Side-chain changes in an antibody Fv designed against bacterial thioredoxin

The target was a bacterial thioredoxin with the sequence: MKNIPLVDDHKNILTLTDKNFSHQTKNKLVLVDFWAEWCAPCRMMAPVLNDVASELSGNSFVGKVNIEQFDALAKTYKVRSIPTLILFKNGKEINRFVGVKNKDFLLREISKA

The starting Fv comprised these heavy-chain and light-chain variable domains: VH: QVQLQESGPGLVKPSETLSLTCTVSGFFLEDYELHWVRQAPGKGLEWLGVIDRDGAPEYNTPFTSRLTISVDTSKNQFSLKLSSVTAADTAVYYCARELFLALDHWGQGTLVTVSS VL: EIVLTQSPDFQSVTPKEKVTITCRASQSVVFSLHWYQQKPDQSPKLLIKHTWASESGIPSRFSGSGSGTDFTLTINSLEAEDAATYYCQQTYGAPLTFGQGTKLEIK

The two are predicted to dock like this:
């Protein structure tokens, strides 16, 4: 678990902060991953999310919040375990998925929104 | 350096209100969730409640009618009041800071004895 | 309420031994399980957060593992200073709860 490498994010992944979160989730469909570098399951999710981001089109995006830097966002959305993936539509949470999820599951959930 | 220090009376009479203050330094209160935990002599840890950075408290179920947690950011303090105490409330009381859901810093604890 | 049951309640151990403490949750807490060490007459100290993540300054002999309902704290090569009571805590569901504790003593 703790030996899983941290891979670089795909270019299409939104890096979300306390300052840009509201703007970046406004008028979009964004799957937001709440994660931390010390979280081995989160590091397992990184390549999955890169693949999801590469297959999304239109007004659908993947975003990531590093909870070590932005724990206030995790608290605002009541994130109680990581990884947690929250689907935002036009700035509003419409679904959430706790734990590790595979690409096909995530793409299916995004397509239903 | 992050520090938390509990203070208050060590002896409280039955039926009265137990009142404790946690004074903090090395961090801004409004940036963290703040907890109270107690430990009866020879027993384990019992979570009492938390106050979120937006000032919203949450209490453990047995304490919802007796417990008040409040914060005073201007004094770098947060407080516990437990009304209608009995001998069962005798314990060491700890304040603690939450970071990433875990309690990363704890006060030294203060013993409160409920006795007539 | 999520009940955490630790095993064993007490263990007398020899230095250099590997020690394993378990924590079982009554329902899944996913990874939101933390371990604290409490030495006699001291406040608790965070050791391991989120199942596996060592807190800063914690010796590498301490490690955590598990998921869902079954979790383990391992001390590889126990040292005399590790004599303490160990508590697991879950933060997945309110109310937040602690295990009953595991006391380690040195033989």
């Amino acid at each position: 678990m703790k030996n899983i490498p941290l891979v670089d994010d795909h270019k299409n992944i939104l890096t979300l902060t306390d300052k840009n979160f509201s703007h970046q989730t406004k008028n979009k469909l964004v799957l937001v991953d709440f994660w931390a570098e010390w979280c081995a399951p989160c590091r397992m999710m990184a390549p999955v999310l890169n693949d999801v981001a590469s297959e999304l089109s239109g007004n659908s995006f993947v975003g990531k919040v590093n909870i070590e830097q932005f724990d206030a966002l995790a608290k605002t959305y009541k994130v109680r375990s990581i990884p947690t993936l929250i689907l935002f539509k036009n700035g509003k949470e419409i679904n959430r998925f706790v734990g590790v999820k595979n690409k096909d599951f995530l793409l299916r959930e995004i397509s239903k929104a | 350096q992050v520090q938390l220090q509990e203070s208050g009376p060590g002896l409280v009479k039955p039926s009265e209100t137990l009142s404790l203050t946690c004074t903090v330094s090395g961090f801004f209160l409004e940036d963290y969730e703040l907890h109270w935990v107690r430990q009866a002599p020879g027993k384990g840890l019992e979570w009492l409640g938390v106050i979120d950075r937006d000032g919203a408290p949450e209490y453990n179920t047995p304490f919802t009618s007796r417990l008040t947690i409040s914060v005073d950011t201007s004094k770098n303090q947060f407080s516990l009041k437990l009304s209608s105490v009995t001998a069962a409330d005798t314990a060491v009381y700890y304040c603690a800071r939450e970071l990433f859901l875990a309690l990363d810093h704890w006060g030294q604890g203060t013993l409160v004895t409920v006795s007539s | 309420e999520i009940v955490l049951t630790q095993s064993p309640d007490f263990q007398s151990v020899t230095p250099k031994e590997k020690v394993t403490i378990t924590c079982r949750a009554s329902q899944s807490v996913v990874f939101s399980l933390h371990w604290y060490q409490q030495k006699p007459d001291q406040s608790p100290k965070l050791l391991i957060k989120h199942t596996w993540a060592s807190e800063s300054g914690i010796p590498s002999r301490f490690s955590g593992s598990g998921s869902g309902t079954d979790f383990t704290l391992t001390i590889n090569s126990l040292e005399a200073e590790d004599a303490a009571t160990y508590y697991c805590q879950q933060t997945y569901g309110a109310p937040l709860t602690f295990g009953q504790g595991t006391k380690l003593e040195i033989k």

The site consisted mainly of target loops carrying Trp38, Ile67, Arg80 and Ser81, together with Pro41, Asp71 and Lys75 in helices and Val98 in a strand. At the start, the heavy chain formed salt bridges with target Asp71 and Lys75 and packed against Trp38 and Ile67. The light chain hydrogen-bonded to target Arg80 and Ser81 and lay against Trp38 and Pro41. Numbering is sequential along each chain.

All structures and effects on binding described here came from computation, not experiment. Each variant was made from, and compared with, the best design at that point, termed the reference.

The heavy-chain change Arg53Lys gave a variant far inferior to the starting design by the score. Arg53, in CDR-H2, had formed a salt bridge with target Asp71, whereas with lysine the antibody could not be placed reliably on the target. Since the positive charge was retained, the reach of arginine or the hydrogen-bonding geometry of its guanidinium group probably mattered.

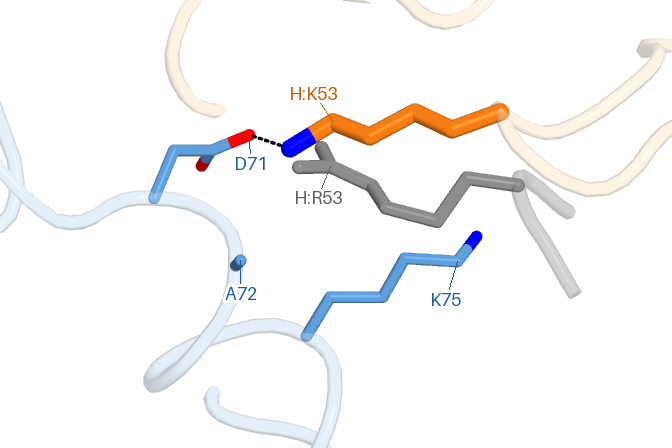
Heavy-chain Arg53Lys, with the old side chain in gray, the new one in orange, and target Asp71, Ala72 and Lys75 in blue. The close-ups each come from a single predicted structure, whose polar contacts are dashed; a bond that most other predictions lack is treated as absent in the text.

Heavy-chain Phe100Tyr, in CDR-H3, was also markedly inferior. The phenylalanine had rested against target Trp38, Ile67, Glu68 and Asp71, and the variant yielded no dependable model of the complex. Tyrosine adds only a hydroxyl, which may have lacked either room or a hydrogen-bonding partner at this partly hydrophobic patch.

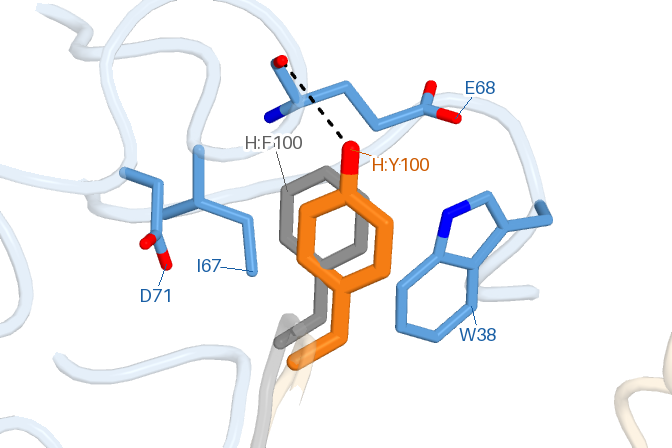
Heavy-chain Phe100Tyr beside target Trp38, Ile67, Glu68 and Asp71.

In CDR-L1, light-chain Val29Ile was inferior to the reference. Both side chains only grazed target Ser81, but light-chain Val30 lost its packing on that residue, and light-chain Thr91 and Tyr92 lost their backbone hydrogen bonds to target Arg80. The added bulk may have displaced neighbouring parts of the light-chain loops.

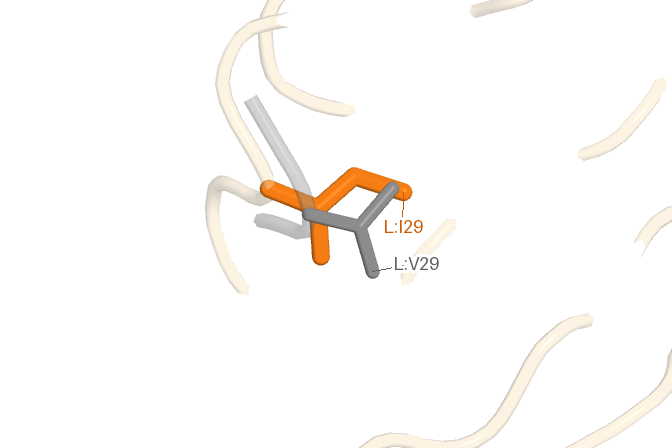
Light-chain Val29Ile, with no target residue near enough to be drawn.

Light-chain Gly93Gln, in CDR-L3, left the score essentially unchanged and was not retained. Like glycine, glutamine made only marginal contact with target Arg80. Elsewhere, heavy-chain Phe100 gained packing on target Ala74, Val79 and Ile82 and lost it on Glu68, a rearrangement that brought no net predicted benefit.

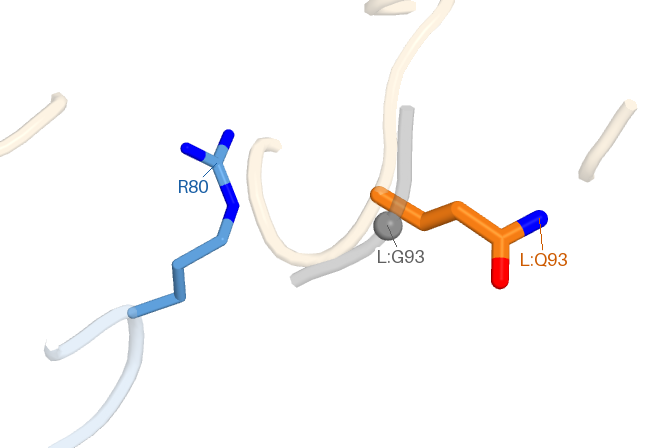
Light-chain Gly93Gln beside target Arg80.

The light-chain Thr91His variant was superior by the score and became the reference. This CDR-L3 position made a backbone hydrogen bond to target Arg80 both before and after the change, and the differences lay in CDR-H3. Heavy-chain Leu99 came to pack against target Asp71, and heavy-chain Phe100 gained target Val79 and Ser81 while leaving Glu68. The salt bridge from heavy-chain Glu98 to target Lys75 was lost. Histidine may have helped indirectly, by altering how the adjacent loop sat on the target.

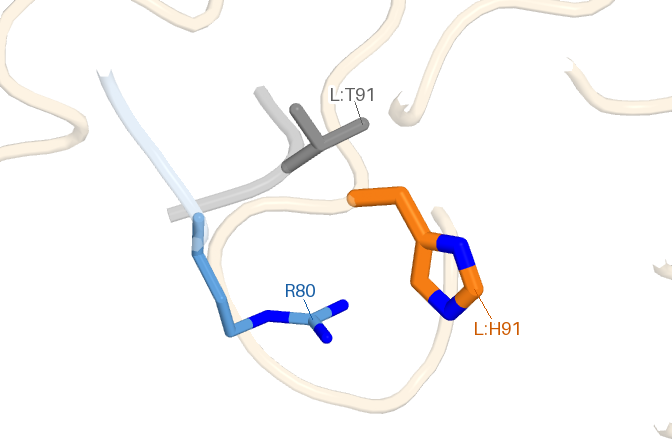
Light-chain Thr91His with target Arg80.

Against this new reference, light-chain Ser32Ala was far inferior. The CDR-L1 serine had hydrogen-bonded to the backbone of target Arg80, and with alanine the binding arrangement became uncertain. Alanine is nearly the same size but has no hydroxyl, which pointed to that hydrogen bond as an important anchor.

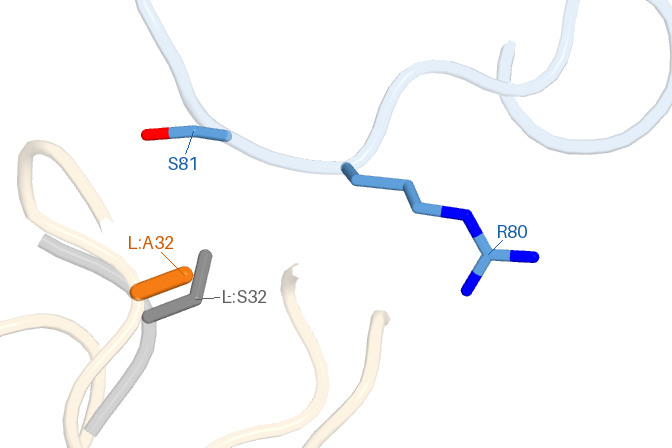
Light-chain Ser32Ala next to target Arg80 and Ser81.

Light-chain Tyr92Leu proved greatly inferior by the score. In CDR-L3, tyrosine had packed against target Arg80 and Ser81 and made a backbone hydrogen bond to Arg80; leucine kept only the packing on Arg80. Light-chain His91 also lost its bond to that residue, and heavy-chain Phe100 lost contact with target Ser81. The salt bridge between heavy-chain Glu98 and target Lys75 returned but did not compensate. A flat aromatic ring may fit this target loop better than a branched side chain.

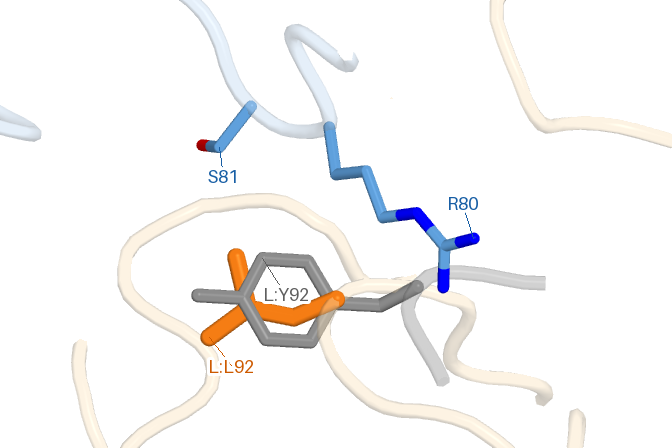
Light-chain Tyr92Leu with target Arg80 and Ser81.

With heavy-chain Arg53Ile, the design was far inferior to the reference. Isoleucine is short and uncharged, so it could not reproduce the salt bridge to target Asp71, and no well-defined complex was predicted. Leaving that carboxylate without its partner was a likely cause.

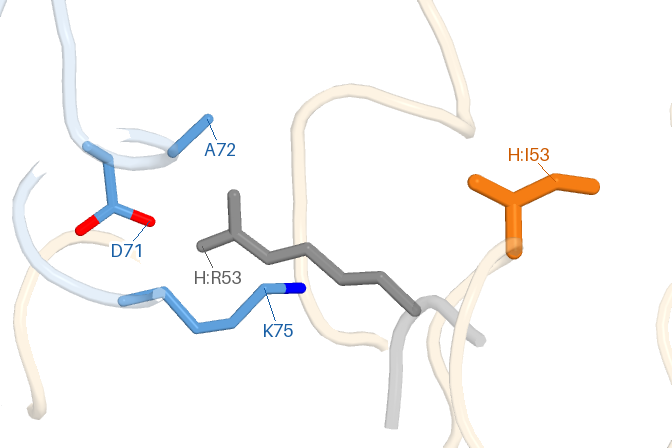
Heavy-chain Arg53Ile near target Asp71, Ala72 and Lys75.

At the adjacent CDR-H2 position, heavy-chain Asp52Val was likewise strongly inferior. The aspartate had only brushed target Lys75, yet the valine variant could not be positioned with confidence. So slight a contact did not explain the result, although the acidic group might have supported the loop's shape or complemented the nearby positive charge.

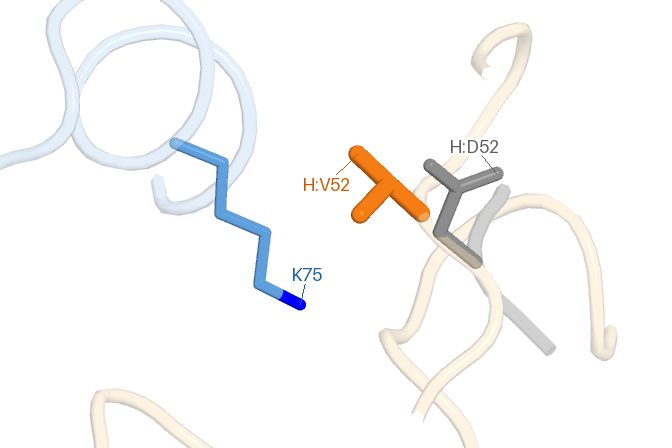
Heavy-chain Asp52Val with target Lys75.

Heavy-chain Arg53Phe was inferior by a wide margin. Where arginine had paired with target Asp71, phenylalanine offered bulk without charge or hydrogen-bond donors, and the modelled complex was unreliable. Taken with the lysine and isoleucine variants, this suggested that neither charge nor size alone could replace the guanidinium group.

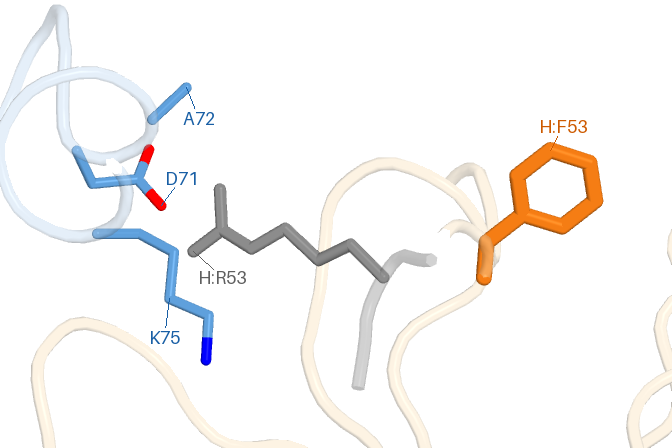
Heavy-chain Arg53Phe, laid onto the earlier design's pose, with target Asp71, Ala72 and Lys75.

The light-chain change Trp52Phe, in CDR-L2, was far superior by the score and was carried forward with light-chain His91 as the new reference. Tryptophan had packed against target Cys39 and Pro41, whereas phenylalanine lay against Pro41 and Met1. Two contacts disappeared elsewhere, those of heavy-chain Leu99 with target Asp71 and heavy-chain Phe100 with target Ser81. Aromatic rings pack well on proline, and the smaller ring may have fitted this nonpolar surface more easily, though the contacts alone did not account for the size of the gain.

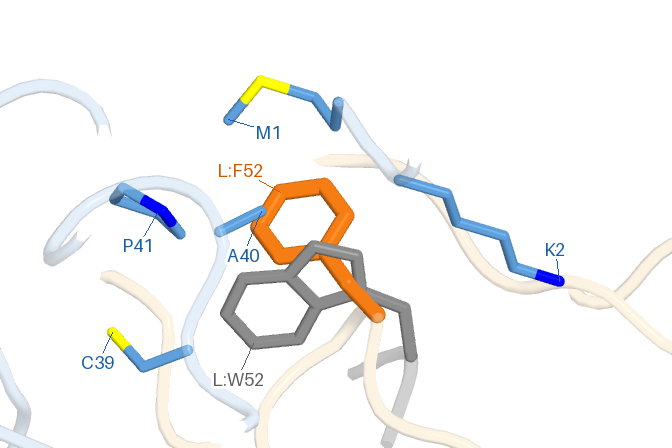
Light-chain Trp52Phe among target Met1, Lys2, Cys39, Ala40 and Pro41.

Heavy-chain Asp52Glu scored about level with the updated reference, which was kept. Aspartate had no persistent target contact in this background, while the longer glutamate reached target Lys75 and formed a salt bridge. Keeping the negative charge appeared sufficient, and the new ion pair may have repaid only the cost of desolvating and ordering two flexible side chains.

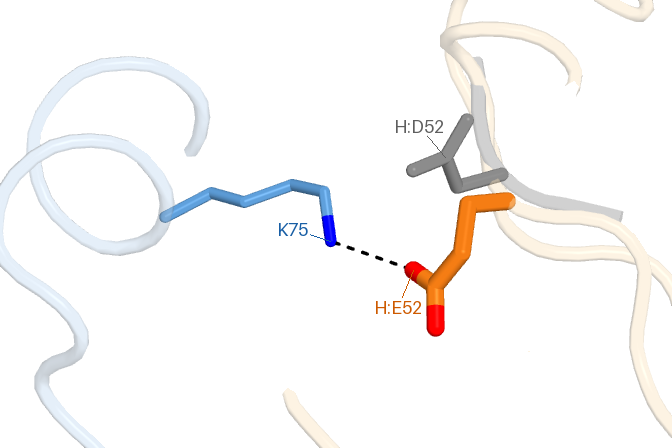
Heavy-chain Asp52Glu beside target Lys75.

Light-chain Tyr92Leu, now made in the presence of light-chain Phe52, was again far inferior. This time leucine preserved both the backbone hydrogen bond and the packing with target Arg80, and only the packing on target Ser81 was lost. A broken hydrogen bond thus could not explain both leucine results, and the broader coverage of the loop by tyrosine was the likelier common factor.

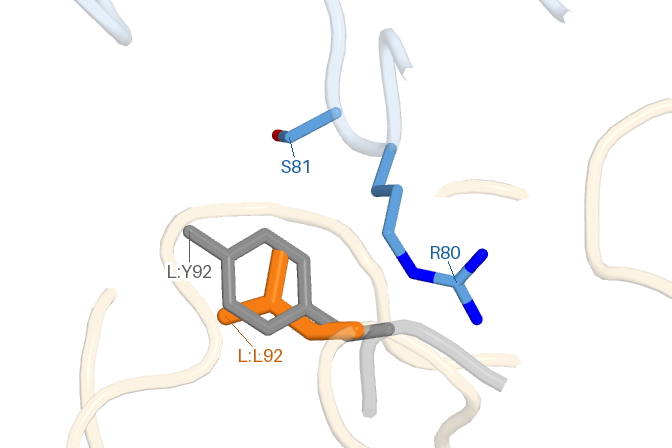
Light-chain Tyr92Leu alongside target Arg80 and Ser81.

The score for heavy-chain Phe100Ile was comparable to that of the reference, and the change was not adopted. Phenylalanine had contacted target Trp38, Ile67, Val79 and Ile82, whereas isoleucine contacted Ile67 and Asp71. An aromatic ring was evidently dispensable in this background. Together with the earlier tyrosine variant, the result suggested that a wholly nonpolar side chain mattered more than a particular set of contacts.

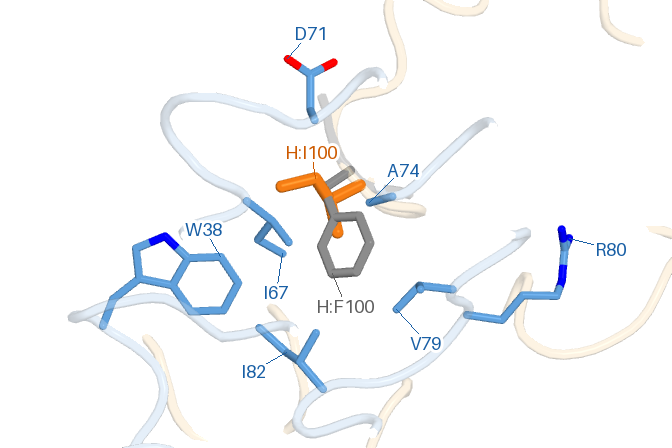
Heavy-chain Phe100Ile among target Trp38, Ile67, Asp71, Ala74, Val79, Arg80 and Ile82.

Light-chain Ser32Gly produced a design that was much inferior by the score. Serine had hydrogen-bonded to the backbone of target Arg80 and packed against Ser81, and no trustworthy placement emerged with glycine. Added loop flexibility may have contributed, but the missing hydroxyl was the feature shared with the alanine variant.

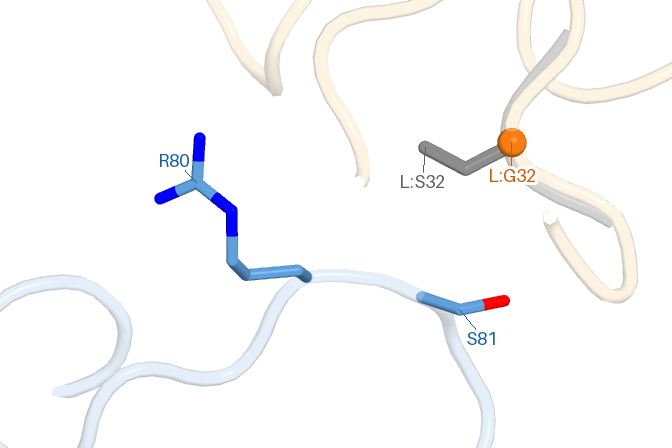
Light-chain Ser32Gly, superimposed on the earlier design's pose, with target Arg80 and Ser81.

The light-chain Tyr92Asn variant was far inferior as well. In place of tyrosine's packing and backbone hydrogen bond, asparagine made only glancing contact with target Arg80 and Ser81. Heavy-chain Arg53 also lost its packing on target Lys75, and heavy-chain Glu33 came close to the like-charged target Asp71. Neither a smaller polar residue nor an aliphatic one had replaced tyrosine, consistent with a need for its broad ring.

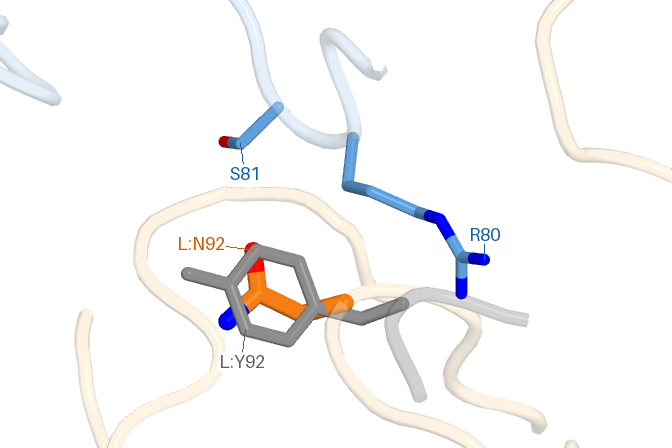
Light-chain Tyr92Asn next to target Arg80 and Ser81.

Reversing a charge with heavy-chain Asp52Arg made the design markedly inferior. Neither residue held a stable contact with the target, and the only contact lost was between heavy-chain Phe100 and target Trp38, so the cause remained unclear. Across the valine, glutamate and arginine variants, only the acidic replacement was tolerated, perhaps because heavy-chain Arg53 and target Lys75 made the surroundings positive.

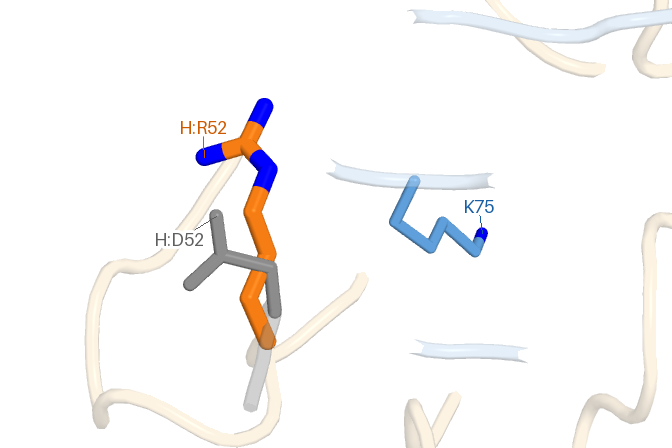
Heavy-chain Asp52Arg with target Lys75.

Heavy-chain Leu101Ile, in CDR-H3, was roughly equal to the reference by the score and did not replace it. Leucine had packed against target Arg80, and isoleucine touched Val79 as well. Light-chain Phe31 gained contact with target Val100, while light-chain Val30 lost contact with target Ser81. The two hydrophobic isomers appeared to serve about equally well.

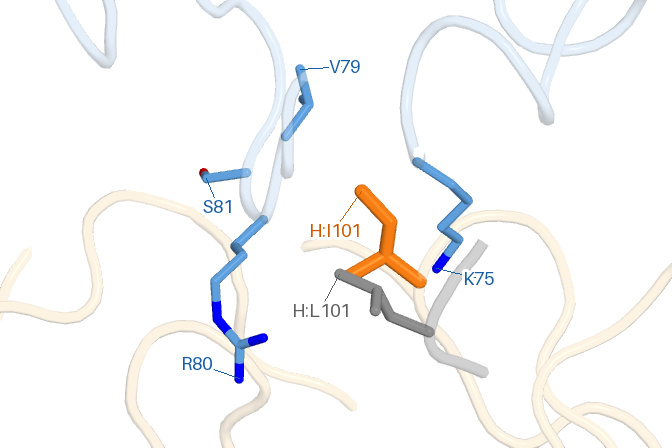
Heavy-chain Leu101Ile near target Lys75, Val79, Arg80 and Ser81.

The best design overall carried light-chain Thr91His and Trp52Phe with an unchanged heavy chain. It was far superior to the starting design by the score, and its interface was predicted with confidence.

Its sequence was: VH: QVQLQESGPGLVKPSETLSLTCTVSGFFLEDYELHWVRQAPGKGLEWLGVIDRDGAPEYNTPFTSRLTISVDTSKNQFSLKLSSVTAADTAVYYCARELFLALDHWGQGTLVTVSS VL: EIVLTQSPDFQSVTPKEKVTITCRASQSVVFSLHWYQQKPDQSPKLLIKHTFASESGIPSRFSGSGSGTDFTLTINSLEAEDAATYYCQQHYGAPLTFGQGTKLEIK

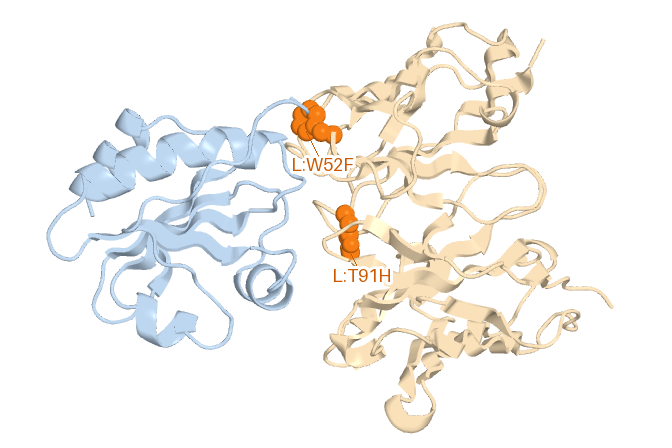
The whole final complex, with the target in pale blue, the antibody in pale orange, and the changed side chains, light-chain Phe52 and His91, as orange spheres.

Overall, the predictions favored a binder that held the target's Arg80–Ser81 loop through both hydrogen bonds and close packing. This called for a small hydroxyl-bearing residue at light-chain 32 (serine), a broad ring at light-chain 92 (tyrosine), and histidine over threonine at light-chain 91, with either leucine or isoleucine at heavy-chain 101. The hydrophobic surfaces favored nonpolar side chains of moderate size: phenylalanine over tryptophan at light-chain 52, against target Pro41 and Met1, and phenylalanine or isoleucine at heavy-chain 100, against target Ile67. The helix bearing target Asp71 and Lys75 was best met by arginine at heavy-chain 53 with an acidic neighbour at heavy-chain 52. Heavy-chain Glu33 also paired with target Lys75 in the final model, but was never varied.

The predictions disfavored replacing heavy-chain Arg53, even with lysine, removing the negative charge at heavy-chain 52, and adding a hydroxyl to heavy-chain Phe100. In the light chain, they argued against losing the Ser32 hydroxyl or the Tyr92 ring, and less strongly against enlarging Val29. Additional contacts alone, even a new salt bridge, did not ensure better predicted binding.